The target was glutamine--fructose-6-phosphate aminotransferase (GlmS) from Sulfurisphaera tokodaii, possibly a single domain of it, and the binder was an antibody Fv. All structures and effects on binding described here came from computation rather than from experiments.

Target sequence: VIEEIKNAERVIVIGAGTSYHAGLYFSIELNRLGINSLPVIASEYYNVRSKKGDLVFAISQSGETIDVLQGIRMMRNSGAKIISLTNVIESAIARESDYKIYMRAGPEIGVAATKTFTTQLASILFILSVLKKENLKKMEK

Starting binder: VH: QLQLQESGPGLVKPSETLTLTCTVSGGSISSRSYYWVWIRQPPGKGLEWIGHIYYSGRTYYNPSLKSRVTVSVDTSKNQFSLKLNSVAATDTALYYCARTDYGDSGDAFDIWGQGTLVTVSS VL: QSALTQPASVSGSPGQSITISCTGTSSDVGSYNLVSWYQQHPGKAPELMIYKVSNRPSGVSDRFSGSKSGNTASLTISGLQAEDEADYYCSSYTSDYTWVFGGGTKLTVL

The predicted pose of the binder on its target:
Amino acid sequence: VIEEIKNAERVIVIGAGTSYHAGLYFSIELNRLGINSLPVIASEYYNVRSKKGDLVFAISQSGETIDVLQGIRMMRNSGAKIISLTNVIESAIARESDYKIYMRAGPEIGVAATKTFTTQLASILFILSVLKKENLKKMEK
Amino acid sequence: QLQLQESGPGLVKPSETLTLTCTVSGGSISSRSYYWVWIRQPPGKGLEWIGHIYYSGRTYYNPSLKSRVTVSVDTSKNQFSLKLNSVAATDTALYYCARTDYGDSGDAFDIWGQGTLVTVSS
Amino acid sequence: QSALTQPASVSGSPGQSITISCTGTSSDVGSYNLVSWYQQHPGKAPELMIYKVSNRPSGVSDRFSGSKSGNTASLTISGLQAEDEADYYCSSYTSDYTWVFGGGTKLTVL
């Protein structure tokens, strides 16, 4: 997953509602790390022209968000690869993704009925921390 | 708070075009969260999804009706409309407009209009 | 891509539990957790009772519950009351980007 993000020509981050806002944050931080990224509101997916070399990062807690599902189908048909961030194994979005990340709350909130936005942010922060660590290794060389 | 109201003729002659309008009040039709839906119910029978529209004009139709159906939206009037061409007696039904949300919390028709009966008769 | 199959009618006595089935295919009920249930009283518009298989909208009694196994979804109504007498419809999203409804089930409260 981390290698796919690093090697993508562009990371398109798609989500609906609160997942869009988590994706917006992720996209902003990716750009700060020098990774070209575009945040997309899921219902507006028709406005995005994807191509081979694009990586689509799809955010859906349920894995059944129809706008996201339809968006990743269109973008995959245009040659993009799909990473999903969901909380449901074998959901529709997960099944149709090339790579799957399942949301985990931190140890403090693991079994609680946590807010969807909080668990999405935790997963995104973890991914960003790994990418930041990799970036620092490059600079040390 | 948000309400949907169907309007249009109650009687249409065979082979003519049925046109219905749904007026949205208490909220905006120009929403990135919602799709605007037409569903019908023949007398004494079940529900049939006709199609729906996103406020930008993107449409989805029931394949069995697709050749005869056009759904459109007029954001300036906060309305969306159904056209059904070449009607026959089998198009006699109670016609509903409804709302759905394809986002995080959606996937179901959560708000319905009261319905308007359309009879196709000579 | 066939209509969803529901029993034509079910009945129960006040205080009992009943279950209404909704059988689809691997291209709709079997593939998506996007089944919903609607209650329709005579002369009224349908009302959403269950969405995404098992979720209740605000204001819907916890006597209504939903589940799914394979290609069959179920609506269970516990503690039957006279006002539960109505028609019930299931619906599902399909792999063809469409929505289908079941034929409806008339619930009679004895």

Binder residues are marked HC (heavy chain) or LC (light chain) and numbered sequentially along each chain; unmarked residues are the target's.

The site centred on Ile66 and Asp67, at the start of a helix. HC Tyr102, LC Leu34, LC Tyr93 and LC Trp99 surrounded the hydrophobic Ile66, while HC Tyr35 hydrogen-bonded to Asp67. The heavy chain also covered the stretch from Ile41 to Tyr46, and the light chain reached Glu64, Arg73 and Arg95.

## Variant 1

HC p.Asp107Ser / LC p.Asn33Lys ranked far lower than the starting design, the first baseline. LC Asn33 had rested against Glu64 and bonded to it through the backbone, whereas HC Asp107 had only grazed Ile66. A lysine might seem suited to a neighbouring glutamate, but it may have been too long to fit. The new complex could not be modelled reliably, so the cause remained uncertain.

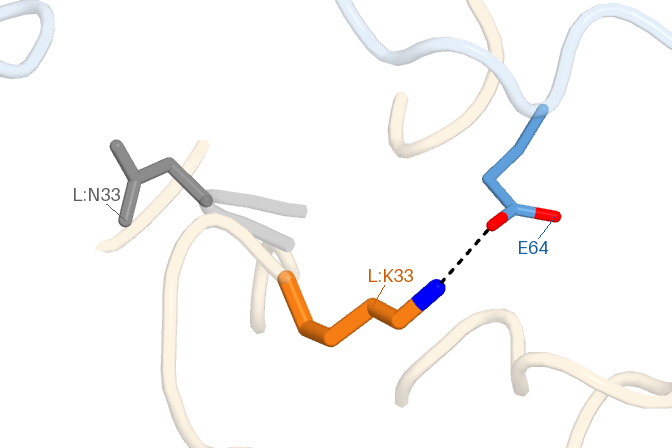
LC p.Asn33Lys near Glu64, with the old binder overlaid on the new pose, the old side chain gray, the new one orange and target residues blue. Each close-up shows one of several predicted models, with close polar atoms joined by dashes; only those that persist from model to model count as bonds in the text.

## Variant 2

With HC p.Tyr35Ser / HC p.Tyr102Phe, predicted binding was greatly reduced. Both tyrosines had lain against Asp67, and no dependable pose emerged without them. HC Tyr102 had bonded to Ile66 and Asp67 through backbone atoms, which phenylalanine retains. Serine at HC 35 removed a ring and its reach toward Asp67, making it the likelier cause, though neither replacement was tested alone.

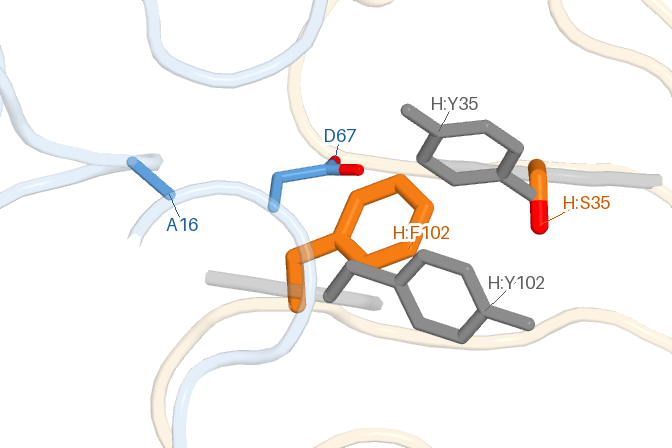
HC p.Tyr35Ser / HC p.Tyr102Phe with Ala16 and Asp67, the old binder superimposed on the new pose.

## Variant 3

HC p.His52Ser / HC p.Asp107Ser left predicted binding essentially unchanged, and the baseline stood. Neither residue at HC 52 engaged the target steadily, and serine at HC 107 brushed Ile66 as aspartate had. This tolerance suggested that the lysine had been the problem in variant 1.

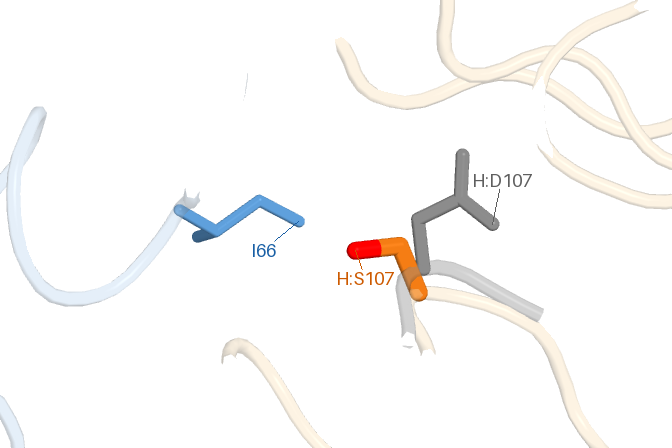
HC p.Asp107Ser beside Ile66.

## Variant 4

A steep fall in rank followed HC p.Asp107Ser / LC p.Ser31Asp / LC p.Asp96Ser. LC Ser31 had made a backbone hydrogen bond to Arg95, while the other two residues had scarcely met the target. The binder could no longer be placed with confidence, and the old contacts did not explain why, since an acid near Arg95 would ordinarily look attractive.

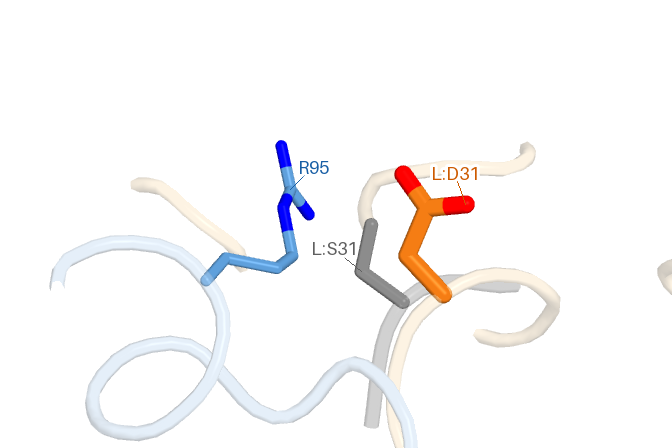
LC p.Ser31Asp and Arg95, with the old binder laid over the new pose.

## Variant 5

HC p.Asp104Glu / HC p.Asp107Ser ranked higher and became the baseline. HC Asp104 had only skimmed Ser19 and Thr65. Glutamate, one methylene longer, settled against Ser60 and hydrogen-bonded to Ser60, Ser62, Thr65 and the Gln61 backbone. Hydroxyls and backbone amides are good donors for a carboxylate, so the added reach plausibly helped. HC Ser107 stayed marginal to the interface, although the two effects were not separated.

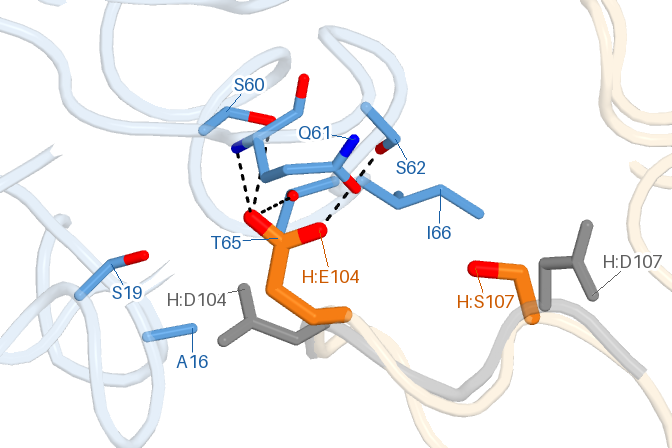
HC p.Asp104Glu / HC p.Asp107Ser among Ser19, Ser60, Gln61, Ser62, Thr65 and Ile66.

## Variant 6

LC p.Thr94Ala / LC p.Ser95Gly / LC p.Asp96Ser ranked about level with the baseline and was not kept. These loop positions touched the target lightly at most, before or after. Elsewhere, HC Tyr60 exchanged its hydrogen bonds to Tyr45 and Gln70 for bonding to Tyr46, a hint that its original partners were dispensable.

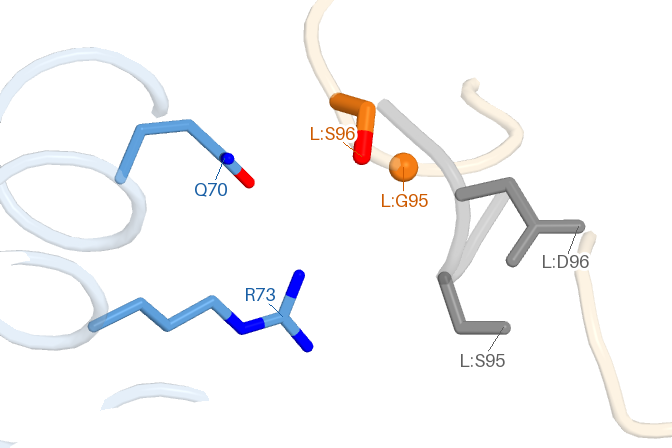
LC p.Ser95Gly / LC p.Asp96Ser near Gln70 and Arg73.

## Variant 7

On its own, HC p.Arg32Tyr improved predicted binding and was carried forward. Arginine had leaned on Ile41 and made a backbone hydrogen bond to Ser43; tyrosine gave up that bond but covered both Ile41 and Glu44. HC Ser33 also gained bonds to Ser43 and Asp67, and HC Tyr55 to Glu44. The benefit could have come from the ring's broader packing or from these neighbouring adjustments.

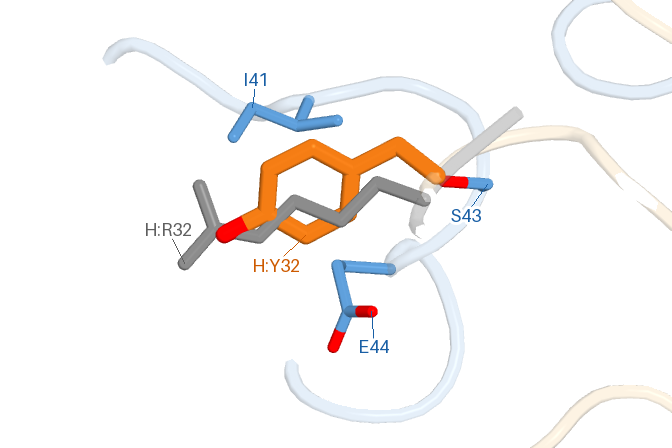
HC p.Arg32Tyr alongside Ile41, Ser43 and Glu44.

## Variant 8

HC p.Ser33Thr / HC p.Ser107Val sharply reduced predicted binding. HC Ser33 had linked Ser43 and Asp67, while HC Ser107 had made only glancing contact. Both replacements introduced branching close to the backbone, which might have been harder to accommodate at the more engaged HC 33. No trustworthy pose was available to confirm this.

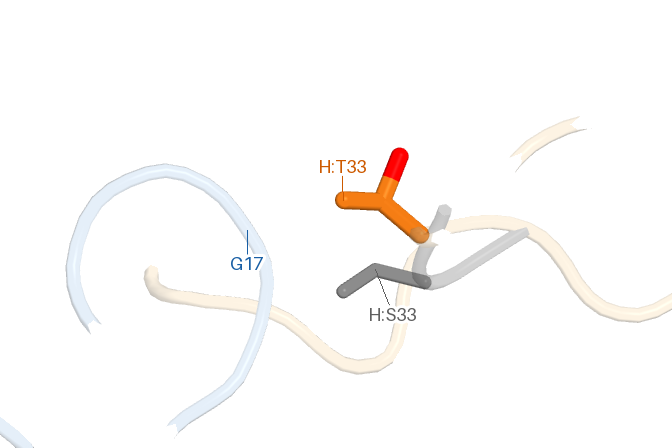
HC p.Ser33Thr with Gly17, the old binder overlaid on the new pose.

## Variant 9

The ranking hardly moved with HC p.Tyr32Arg / HC p.Glu104Asp / LC p.Ser31Tyr, so the baseline was retained. The heavy-chain replacements restored starting residues: the neighbouring bonds gained in variant 7 disappeared, and HC Asp104 bonded to Ser19 and Thr65 but not Gln61. LC Tyr31 kept the backbone bond to Arg95, lay against that residue and bonded to Glu96. These additions, with new contacts from LC Tyr97, may have offset the reversions.

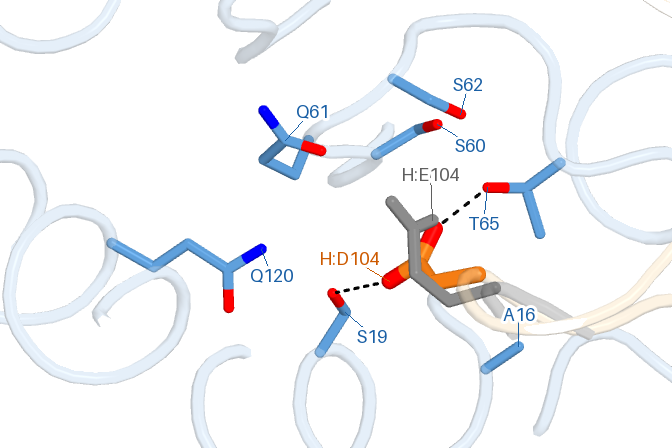
HC p.Glu104Asp among Ser19, Ser60, Gln61, Ser62 and Thr65.

## Variant 10

HC p.Tyr32Ile / HC p.Arg58Leu ranked far below the baseline. HC Arg58 had bonded to the Ser43 backbone and lain along Tyr45 and Tyr46, and a leucine side chain cannot make such a bond. Isoleucine also removed the ring over Ile41 and Glu44. Either loss could have mattered, and the resulting pose was too uncertain to interpret.

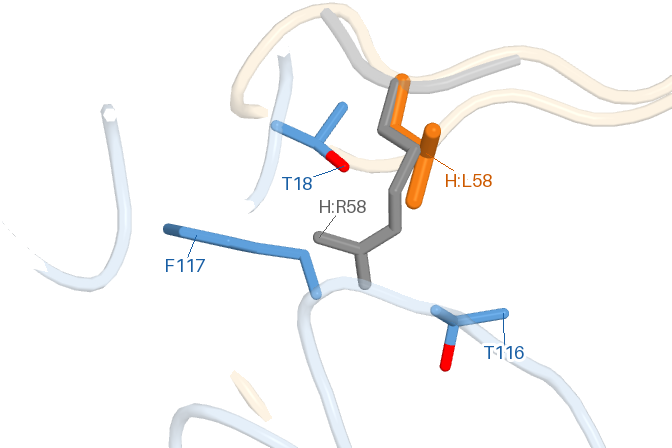
HC p.Arg58Leu with Thr18, Thr116 and Phe117, the old binder superimposed on the new pose.

## Variant 11

Predicted binding was slightly reduced by HC p.Tyr32Arg / HC p.His52Asn / HC p.Glu104Asp. HC Arg32 formed a salt bridge with Glu44, but HC Ser33 lost its bonds, and HC Asp104 again reached Ser19 instead of Gln61. HC 52 still had no lasting contact. The small decline fitted the idea that LC Tyr31 had compensated for the same reversions in variant 9.

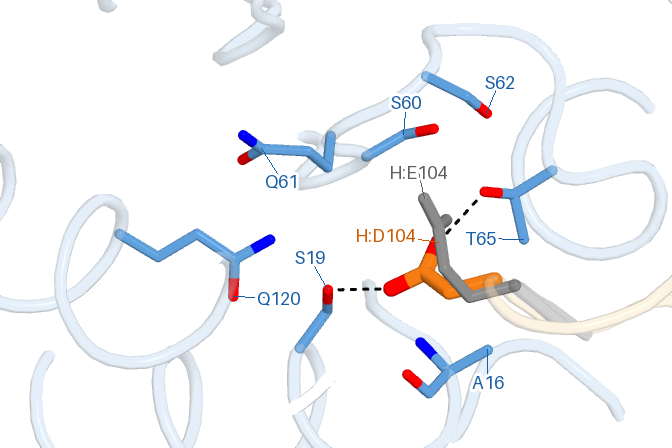
HC p.Glu104Asp shown with Ala16, Ser19, Gln61, Thr65 and Gln120.

## Variant 12

HC p.Tyr60Asn / HC p.Ser107Val / LC p.Ser95Gly ranked slightly higher, and all three replacements entered the baseline. HC Asn60 lacked the tyrosine's bonds to Tyr45 and Gln70, HC Val107 made no persistent contact, and LC Gly95 only brushed Gln70 and Arg73. LC Tyr97, however, gained packing against Tyr45 and Ile66, perhaps using the space vacated at HC 60.

HC Tyr32 acquired a backbone bond to Ser43, while HC Ser33 and HC Tyr55 lost their bonds. Valine's acceptability here pointed to threonine as the difficulty in variant 8, more probably through its shape than through lost bonds.

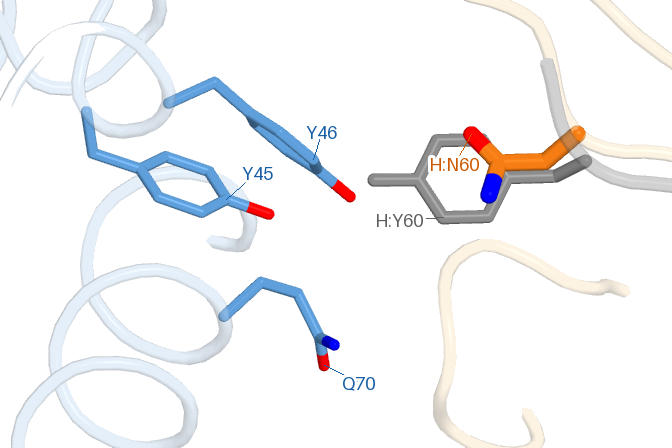
HC p.Tyr60Asn near Tyr45, Tyr46 and Gln70.

## Variant 13

HC p.Tyr35Gln / LC p.Tyr97Gln brought a large reduction in predicted binding. Both tyrosines had hydrogen-bonded to Asp67, and neither glutamine did. HC Gln35 lost steady contact altogether, and LC Gln97 kept Gln70 but released Tyr45 and Ile66. HC Tyr54 and HC Arg58 engaged Asp67 instead, without making up the loss. A polar tip alone apparently could not replace a ring bearing a hydroxyl at one or both positions.

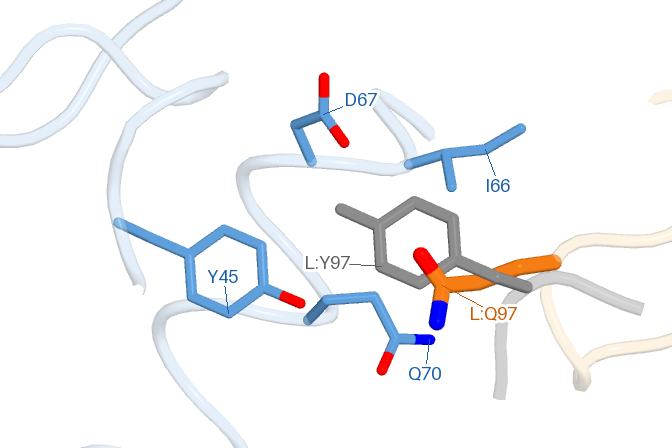
LC p.Tyr97Gln with Tyr45, Ile66, Asp67 and Gln70.

## Variant 14

Predicted binding was about the same after HC p.Tyr32Arg, and the baseline kept its tyrosine. Arginine preserved the Ile41 packing and the backbone bond to Ser43 but left Glu44, while HC Glu104 shifted from Gln61 to Thr18. Tyrosine's earlier advantage therefore seemed to depend on context, possibly on the neighbouring bonds already lost in variant 12.

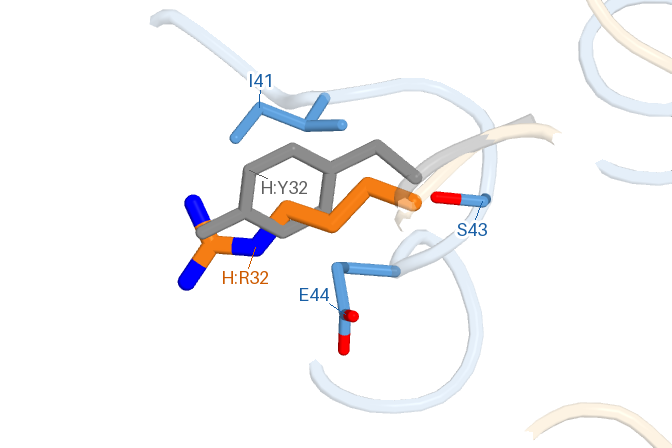
HC p.Tyr32Arg beside Ile41, Ser43 and Glu44.

## The resulting design

Variant 12 was the best overall, ranking far higher than the start, with a confidently modelled interface. Relative to the start, it carried HC p.Arg32Tyr / HC p.Tyr60Asn / HC p.Asp104Glu / HC p.Asp107Val / LC p.Ser95Gly.

Final sequence: VH: QLQLQESGPGLVKPSETLTLTCTVSGGSISSYSYYWVWIRQPPGKGLEWIGHIYYSGRTNYNPSLKSRVTVSVDTSKNQFSLKLNSVAATDTALYYCARTDYGESGVAFDIWGQGTLVTVSS VL: QSALTQPASVSGSPGQSITISCTGTSSDVGSYNLVSWYQQHPGKAPELMIYKVSNRPSGVSDRFSGSKSGNTASLTISGLQAEDEADYYCSSYTGDYTWVFGGGTKLTVL

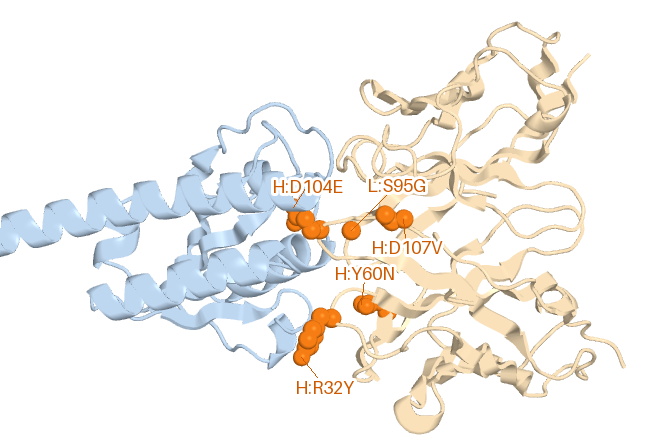
The whole final complex, with the target pale blue, the binder pale orange and side chains that differ from the start as orange spheres.

The predictions favored a largely aromatic enclosure for Ile66, built from HC Tyr102, LC Leu34, LC Tyr93, LC Tyr97 and LC Trp99, with tyrosines at HC 35 and LC 97 bonding to Asp67. They also favored designs with glutamate at HC 104, long enough to reach the donors around Gln61 and Thr65. On the flanks, the higher-ranking designs kept HC Tyr54 and HC Arg58 at Ser43, LC Asn33 at Glu64 and LC Tyr32 at Arg73. HC 32 accepted tyrosine or arginine against Ile41, with tyrosine equal or better, while HC 52, HC 107 and LC 94 to 96 were comparatively permissive.

The replacements to avoid, each tested only in combination, were serine or glutamine at HC 35, glutamine at LC 97, threonine at HC 33, and aliphatic residues at HC 32 and HC 58. The same caution applied to lysine at LC 33 and aspartate at LC 31, despite the opposite charges next to them on the target.